# Editing a minibinder against a DUF3795 domain-containing protein

The target is a DUF3795 domain-containing protein from Candidatus Lokiarchaeota archaeon.

Target sequence: MSKIKEQTILLLSYCGLYCGACPSYYKGTCLGCRSEDKAQNRKSKWNCKIRKCCINEKEVQHCGECSDFICPLISKKLIDSHPNNSKFHYRHEIPNNLDQIINMNANDWLKRQEEKWKCEECGGDIVFYDYKCMECEKKYNSGRIHQNGG

Starting binder: SEKEERERRAFERTKPKYEAKVEELYKAGRMEDLREFVENLRRAGEFPTPEMQGYFESKMMIEIIKARREKAAALAASGGTPAEIKAALQ

Folding the sequences together gives this model.
Amino acid sequence: MSKIKEQTILLLSYCGLYCGACPSYYKGTCLGCRSEDKAQNRKSKWNCKIRKCCINEKEVQHCGECSDFICPLISKKLIDSHPNNSKFHYRHEIPNNLDQIINMNANDWLKRQEEKWKCEECGGDIVFYDYKCMECEKKYNSGRIHQNGG
Amino acid sequence: SEKEERERRAFERTKPKYEAKVEELYKAGRMEDLREFVENLRRAGEFPTPEMQGYFESKMMIEIIKARREKAAALAASGGTPAEIKAALQ
């Protein structure tokens, strides 16, 4: 129980995304949104306004705990920017993700995410953007992933 | 792209109607009916792509969460019981 809690919580991003489905996390070039290891050369992570806001301004564990939920950093920047682009369809789950994380327990939510992004053919990791399994390369429909985990 | 912009404009034309229904259900405190309204749009195929459906559903979920939090805060301020406050967040 405790080991699962500690390891799993690192895969919950500040903005409500599952780091386990990130291609950069799979490749090891990013160690997760919550990792402070500066050997990661990830400009987009270190410069992320949402991450900085959670850590330095609001001092919350994720945007779901913020009293200003939802703010323009989430709604305008992440959701409204690409409404009909399959590459970014995974962002449309952010409001529901943050609501679920608060209501059901973050560790239980993370276990659901692991199953949702798991390849049905080989048990490997399906990742954002191309929605393909990184082990067997089976490609999934982005809408199907949402229904499966839904 | 021009396709994405055309689809965005089409969605913007229908959005006021859907927002009016959301406001009606929200003001009436009918949160389960609001969730069902969004689900019925999904079943009816009212969206041109799964991406546009997901976008609309994300915007609606934002409004549902805001409504739940506003109701819970109002109950807390007026002396609502913990059970009433918890129910408002569901």

All structures and effects on binding described here are computed, not measured.

## Glu51Asp, Met61Tyr and Lys66Arg

This variant ranks far lower than the parent sequence, the best design so far. In the parent, binder Glu51 lies against target Asn84, Ser86 and His89 and hydrogen-bonds to His92 and Ser142, while Met61 rests on target Pro95 and Asn96. Lys66 hardly makes contact. A shorter Asp may not reach, and Tyr may be too bulky, but the model cannot place this variant reliably.

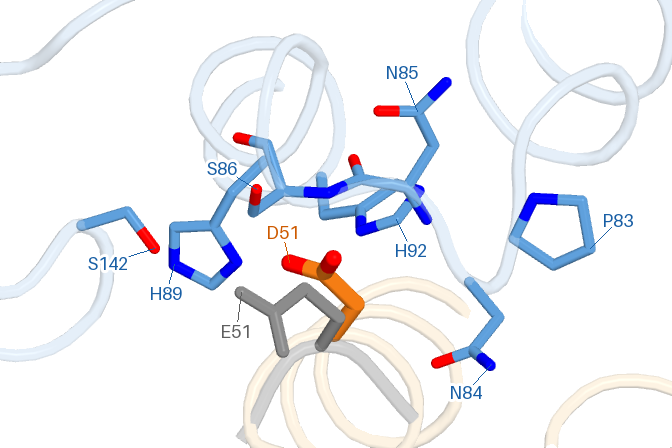
Glu51Asp near target Asn84, His89, His92 and Ser142, with the old side chain gray, the new one orange and target residues blue. Dashes in these pictures mark polar contacts in a single prediction; some don't hold up in repeat predictions, and the text doesn't count them.

## Arg8Asn, Tyr55Glu and Lys66Phe

Together these edits are predicted to be very harmful. No dependable pose emerges, but Tyr55Glu is the likeliest cause, as the other two positions contribute little contact here. The tyrosine sits against target Ile79, Asp80, Pro83 and His92 and hydrogen-bonds to Asp80. Glu removes the ring and would put one acid beside another.

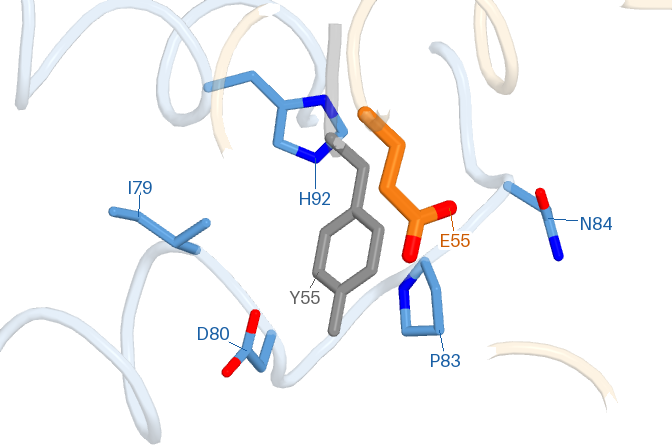
Tyr55Glu beside target Ile79, Asp80, Pro83 and His92.

## Thr49Ile, Met52Leu and Lys66Glu

The combination ranks lower, and its placement is uncertain. Binder Thr49, in a loop, hydrogen-bonds to target Asn84, which Ile's side chain cannot do. Leu may also fit differently from flexible Met52 against target Pro83 and Asn84. The three effects cannot be separated.

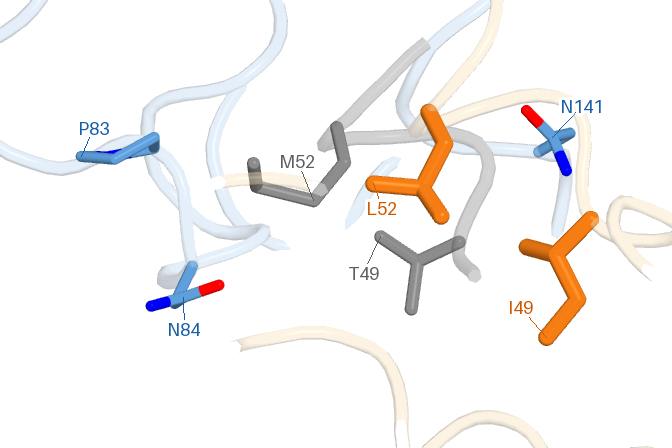
Thr49Ile and Met52Leu near target Pro83 and Asn84.

## Ser58Ala

Ser58Ala is predicted to be harmless, ranking about level with the parent sequence, which stays. Ala nestles against target Ile79, His92 and Pro95 just as Ser does, so the hydroxyl seems dispensable here.

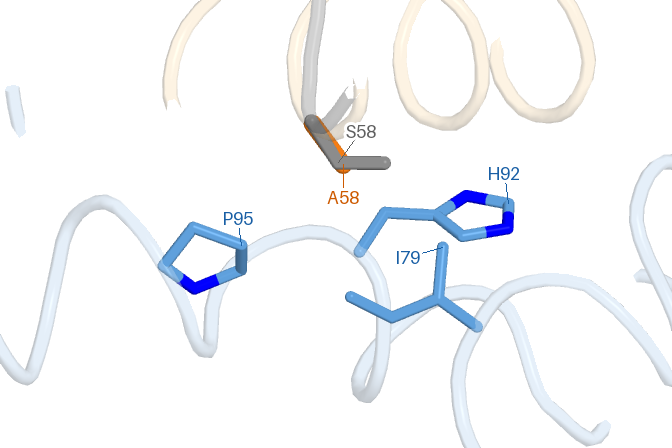
Ser58Ala among target Ile79, His92 and Pro95.

## Glu51Lys, Lys66Arg and Arg69Lys

With these edits the binder ranks much lower. There is no trustworthy pose, though two changes are suspect. Lys51 reverses the charge of a well-connected residue. Binder Arg69 hydrogen-bonds to the backbone of target Gly64 and Cys66 and leans on Phe69, an arrangement that probably suits its flat guanidinium better than Lys's single amine.

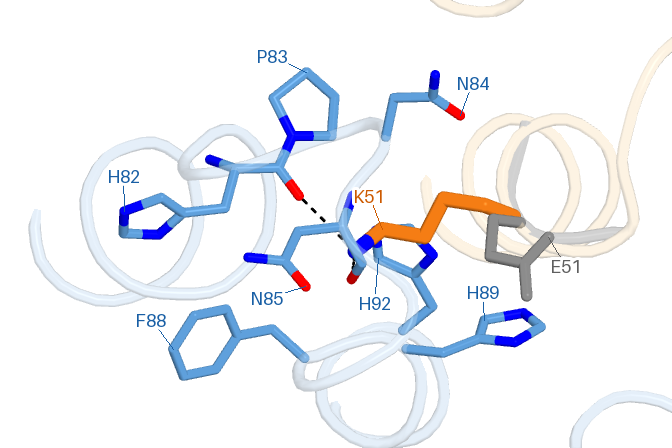
Glu51Lys near target Asn84, His89 and His92.

## Met52His, Met61Phe and Ile62Glu

The prediction for this trio is strongly harmful, with no settled pose. In the parent, binder Ile62 fits against target Ile70, Ser75 and Pro95, a largely nonpolar patch where a charge would plausibly be costly. Swapping both methionines for rigid rings could add to the problem.

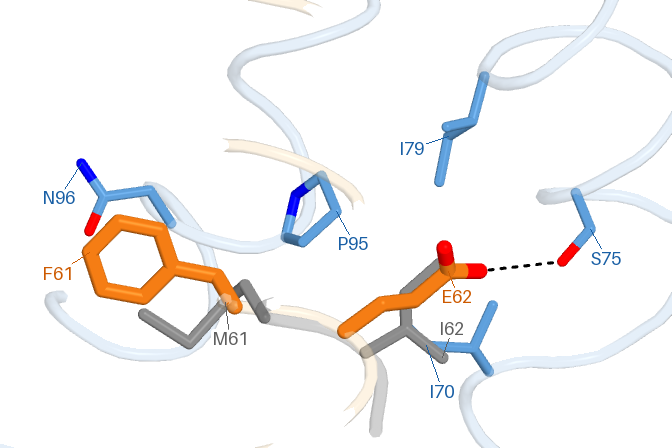
Ile62Glu and Met61Phe near target Ile70, Pro95 and Asn96.

## Lys59Glu

Reversing this charge is predicted to be harmful. Binder Lys59 forms a salt bridge with target Asp80, whereas Glu brings a negative charge close to it, so attraction presumably becomes repulsion. Neighboring Ser58 also loses touch with target Ile79.

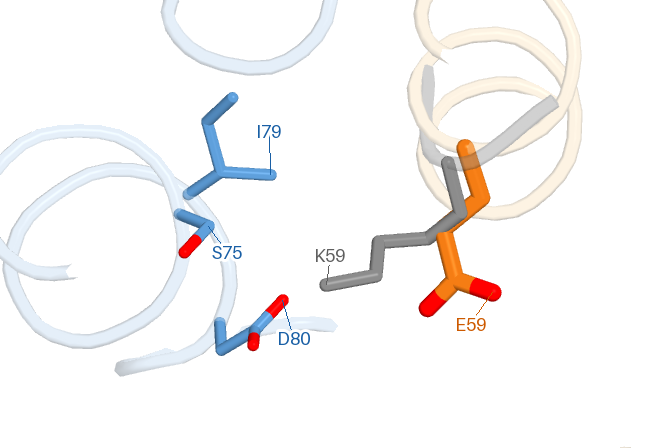
Lys59Glu beside target Ser75, Ile79 and Asp80.

## Pro50Ala

Pro50Ala ranks higher and becomes the parent sequence. Local contacts do not explain why: Pro only grazes target His89 and Gly143, and Ala only His89. Freeing the backbone near the start of the binder's third helix may let it settle differently. In the first helix, binder Glu4 now hydrogen-bonds to target His82 and rests against it and Pro83.

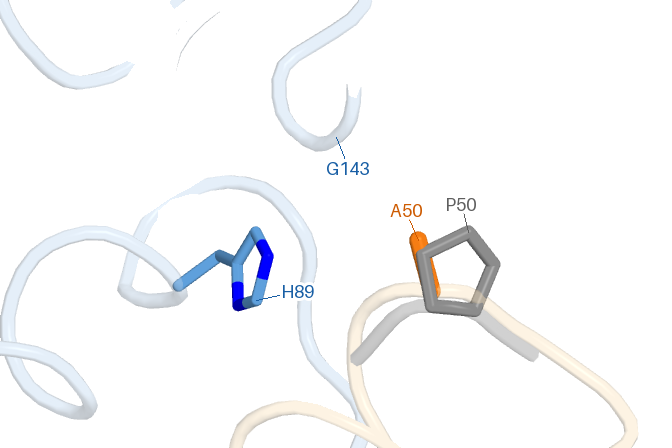
Pro50Ala near target His89 and Gly143.

## Gly54Ser, Ser58Ala and Lys66Arg

This set ranks below the new parent sequence. Where binder Gly54 merely brushes target His89 and His92, Ser presses against both and hydrogen-bonds to them. However, Ala58 lacks the contact with target Ile79, and Glu4 lets go of His82 and Pro83. Position 66 stays peripheral. Extra hydrogen bonds do not guarantee better predicted binding.

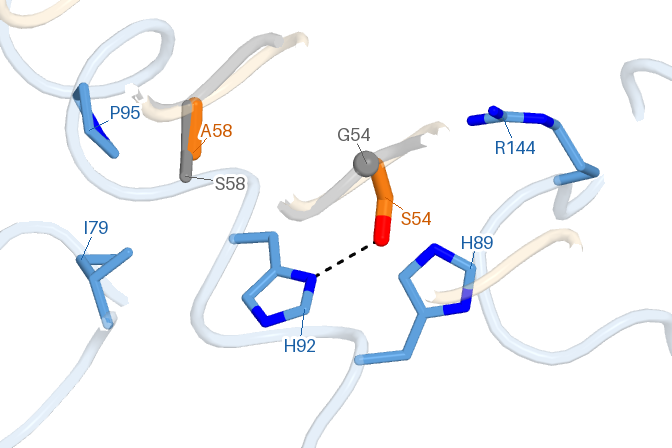
Gly54Ser and Ser58Ala near target Ile79, His89, His92 and Pro95.

## Met52Ile

On its own, Met52Ile is predicted to be harmful. Ile still meets target Pro83 and Asn84, so nothing local accounts for the drop. The visible difference is that binder Glu4 loses its contacts.

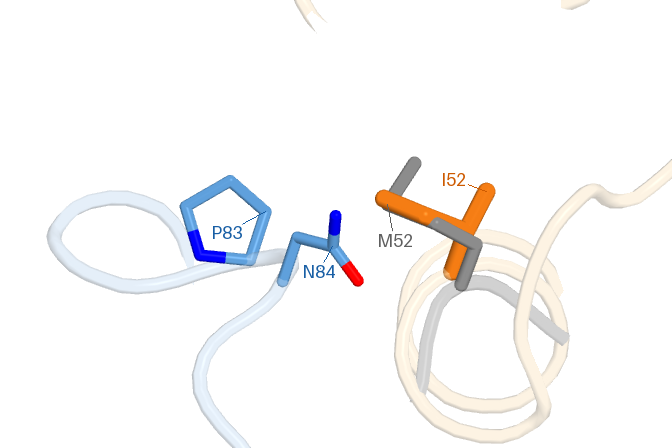
Met52Ile against target Pro83 and Asn84.

## Ser58Ala

In the Pro50Ala background, this edit ranks lower. Ala keeps target His92 and Pro95 but no longer reaches Ile79, and the Glu4 contacts disappear. Since the same edit was neutral earlier, its effect seems to depend on how the surrounding helix sits.

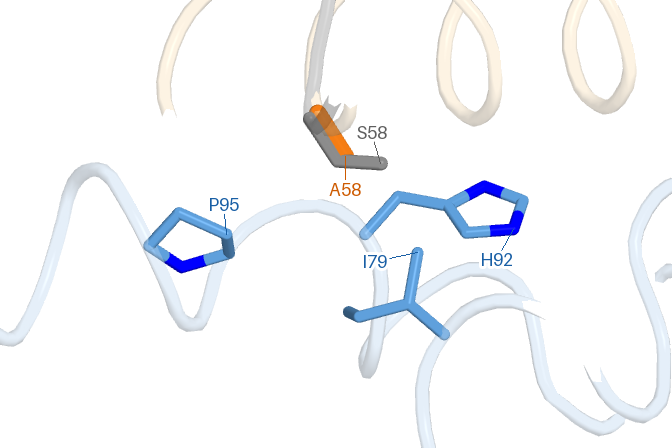
Ser58Ala with target Ile79, His92 and Pro95.

## Arg8His, Tyr55Ile and Arg69Met

These three send the design far down the ranking, without a reliable pose. In this parent, binder Arg8 hydrogen-bonds to the backbone of target Asp80, which shorter His may not reach. Ile55 gives up the ring and hydroxyl, and Met69 cannot replace arginine's bonds to target Gly64 and Cys66. Any of these losses could matter.

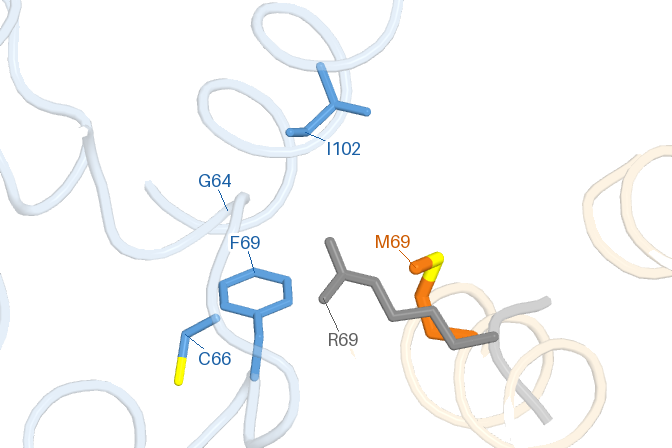
Arg69Met near target Gly64, Cys66 and Phe69, with the variant superimposed on the parent's pose.

## Arg9Lys

Arg9Lys ranks lower. Neither residue touches the target consistently, so direct contacts offer no explanation. Binder Glu4 again disengages, suggesting that its contacts are easily disturbed.

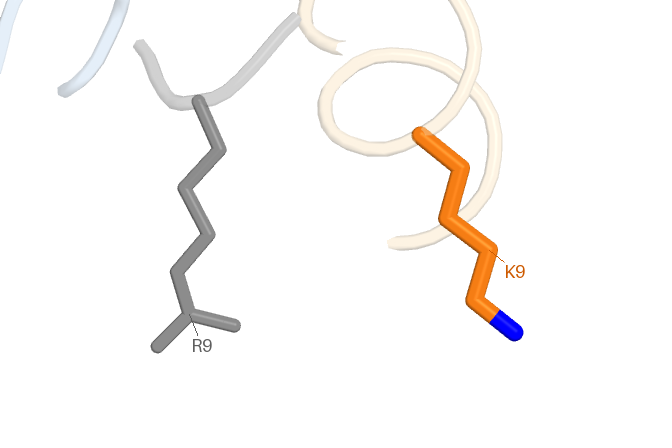
Arg9Lys, with the parent superimposed on the variant's pose and no target residue near enough to draw.

## Arg8Val, Glu51Arg and Met52Ser

This variant is predicted to be very harmful. Arg51 keeps target Asn84 and Ser86, bonding to the Asn84 backbone, but loses His89, His92 and Ser142. Small Ser52 has no lasting contact, and Val8 trades the bond to target Asp80 for a contact with Asn84. Binder Phe11 moves onto target Pro83 and Asn84 as Glu4 leaves, apparently too little to compensate.

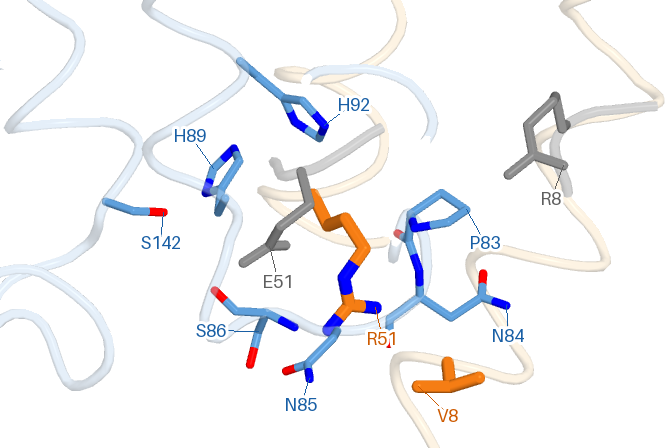
Arg8Val and Glu51Arg around target Asn84, Ser86, His89, His92 and Ser142.

## Tyr55Phe

Removing this one hydroxyl makes the design rank far lower. Phe still covers target Ile79, Asp80, Pro83 and His92, but the hydrogen bonds to Asp80 and His92 are gone, as are the Glu4 contacts. The position seems to need polar bonding as well as a ring, consistent with the poor variants carrying Glu or Ile here.

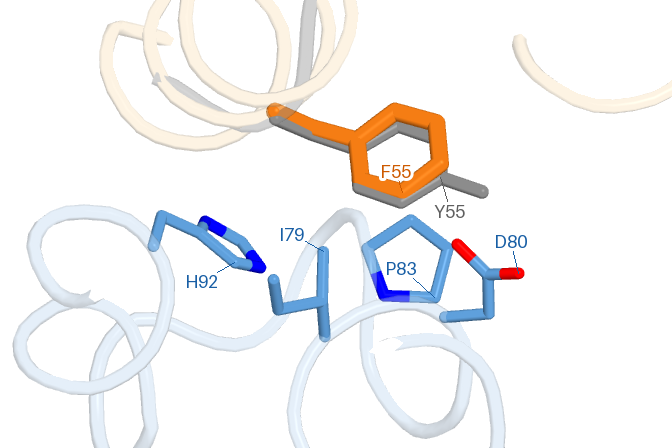
Tyr55Phe against target Ile79, Asp80, Pro83 and His92.

## Met61Ile, Ile62Pro and Leu89Asn

A much lower rank follows these edits, and the pose is unresolved. Proline at 62 probably disrupts the main binding helix where Ile meets target Ile70 and Pro95. Branched Ile61 may also fit target Pro95 and Asn96 less well than Met, while binder Leu89 only skims the target.

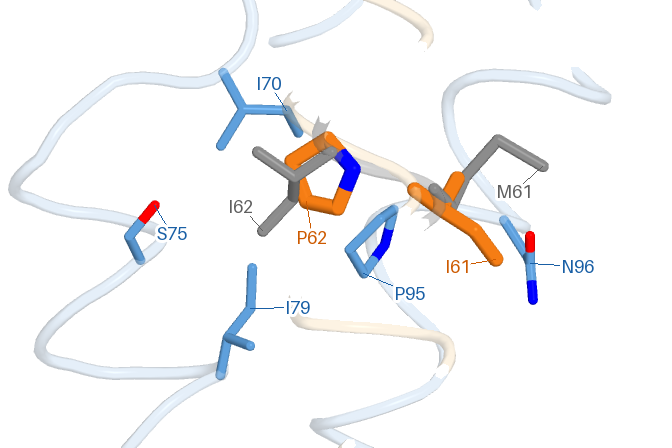
Met61Ile and Ile62Pro near target Ile70, Pro95 and Asn96.

## Thr14Ile, Met52Ile and Ser58Ala

The combination is predicted to be helpful and replaces the parent sequence. Position 14 has no persistent target contact before or after. Ile52 touches target Asn84, leaving Pro83, which binder Phe11 now contacts, and Ala58 keeps Ile79, His92 and Pro95. Met52Ile and Ser58Ala each ranked lower alone in this parent, so the edits may work together, but Thr14Ile is never tested separately. Glu4's contacts vanish here too, so losing them cannot by itself explain the earlier drops.

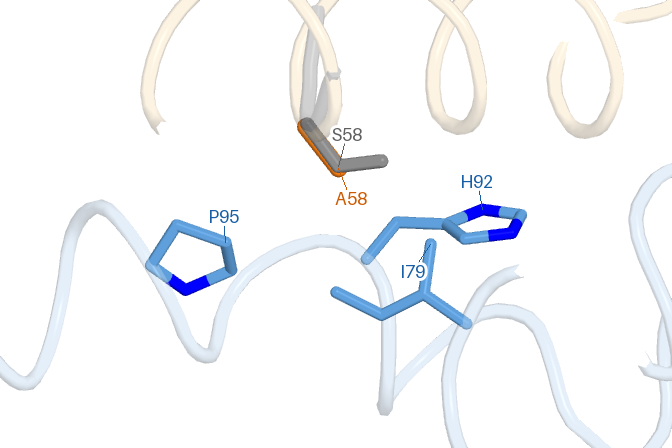
Ser58Ala surrounded by target Ile79, His92 and Pro95.

## The resulting design and what the target favors

The best design carries Thr14Ile, Pro50Ala, Met52Ile and Ser58Ala. It ranks far above the start, with a confidently predicted interface.

Final binder: SEKEERERRAFERIKPKYEAKVEELYKAGRMEDLREFVENLRRAGEFPTAEIQGYFEAKMMIEIIKARREKAAALAASGGTPAEIKAALQ

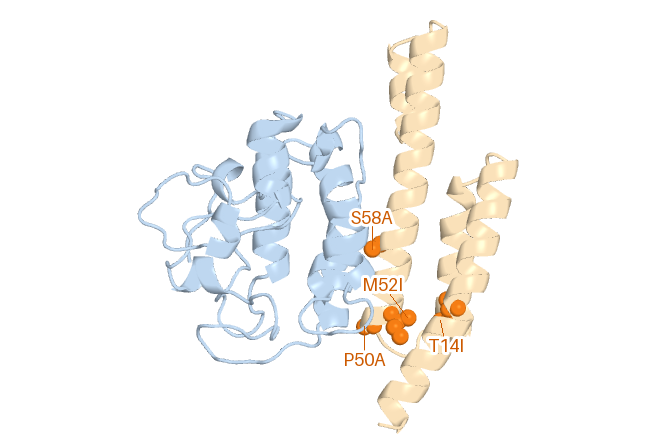
The final complex, with the target pale blue, the binder pale orange and the changed side chains as orange spheres.

The predictions favor an intact third helix carrying most of the interface. The clearest preferences, from single edits, are Tyr55 with its hydroxyl and a positive charge at 59, both facing target Asp80.

Evidence from combined edits supports keeping Glu51 by target His89, His92 and Ser142, nonpolar Ile62 on Ile70 and Pro95, and Arg69 on the Gly64 and Cys66 backbone. In the final model, binder Glu7 and Thr49 hydrogen-bond to target Asn84, Phe11 and Ile52 cover Pro83 and Asn84, and Ile65 rests on Phe69 and Asp99. Ala is favored over Pro at 50, while Ile52 and small Ala58 depend on context.

The predictions argue against an acid facing target Asp80 or anything tried in place of Tyr55 and, less directly, against a positive charge at 51 or a charge or proline at 62.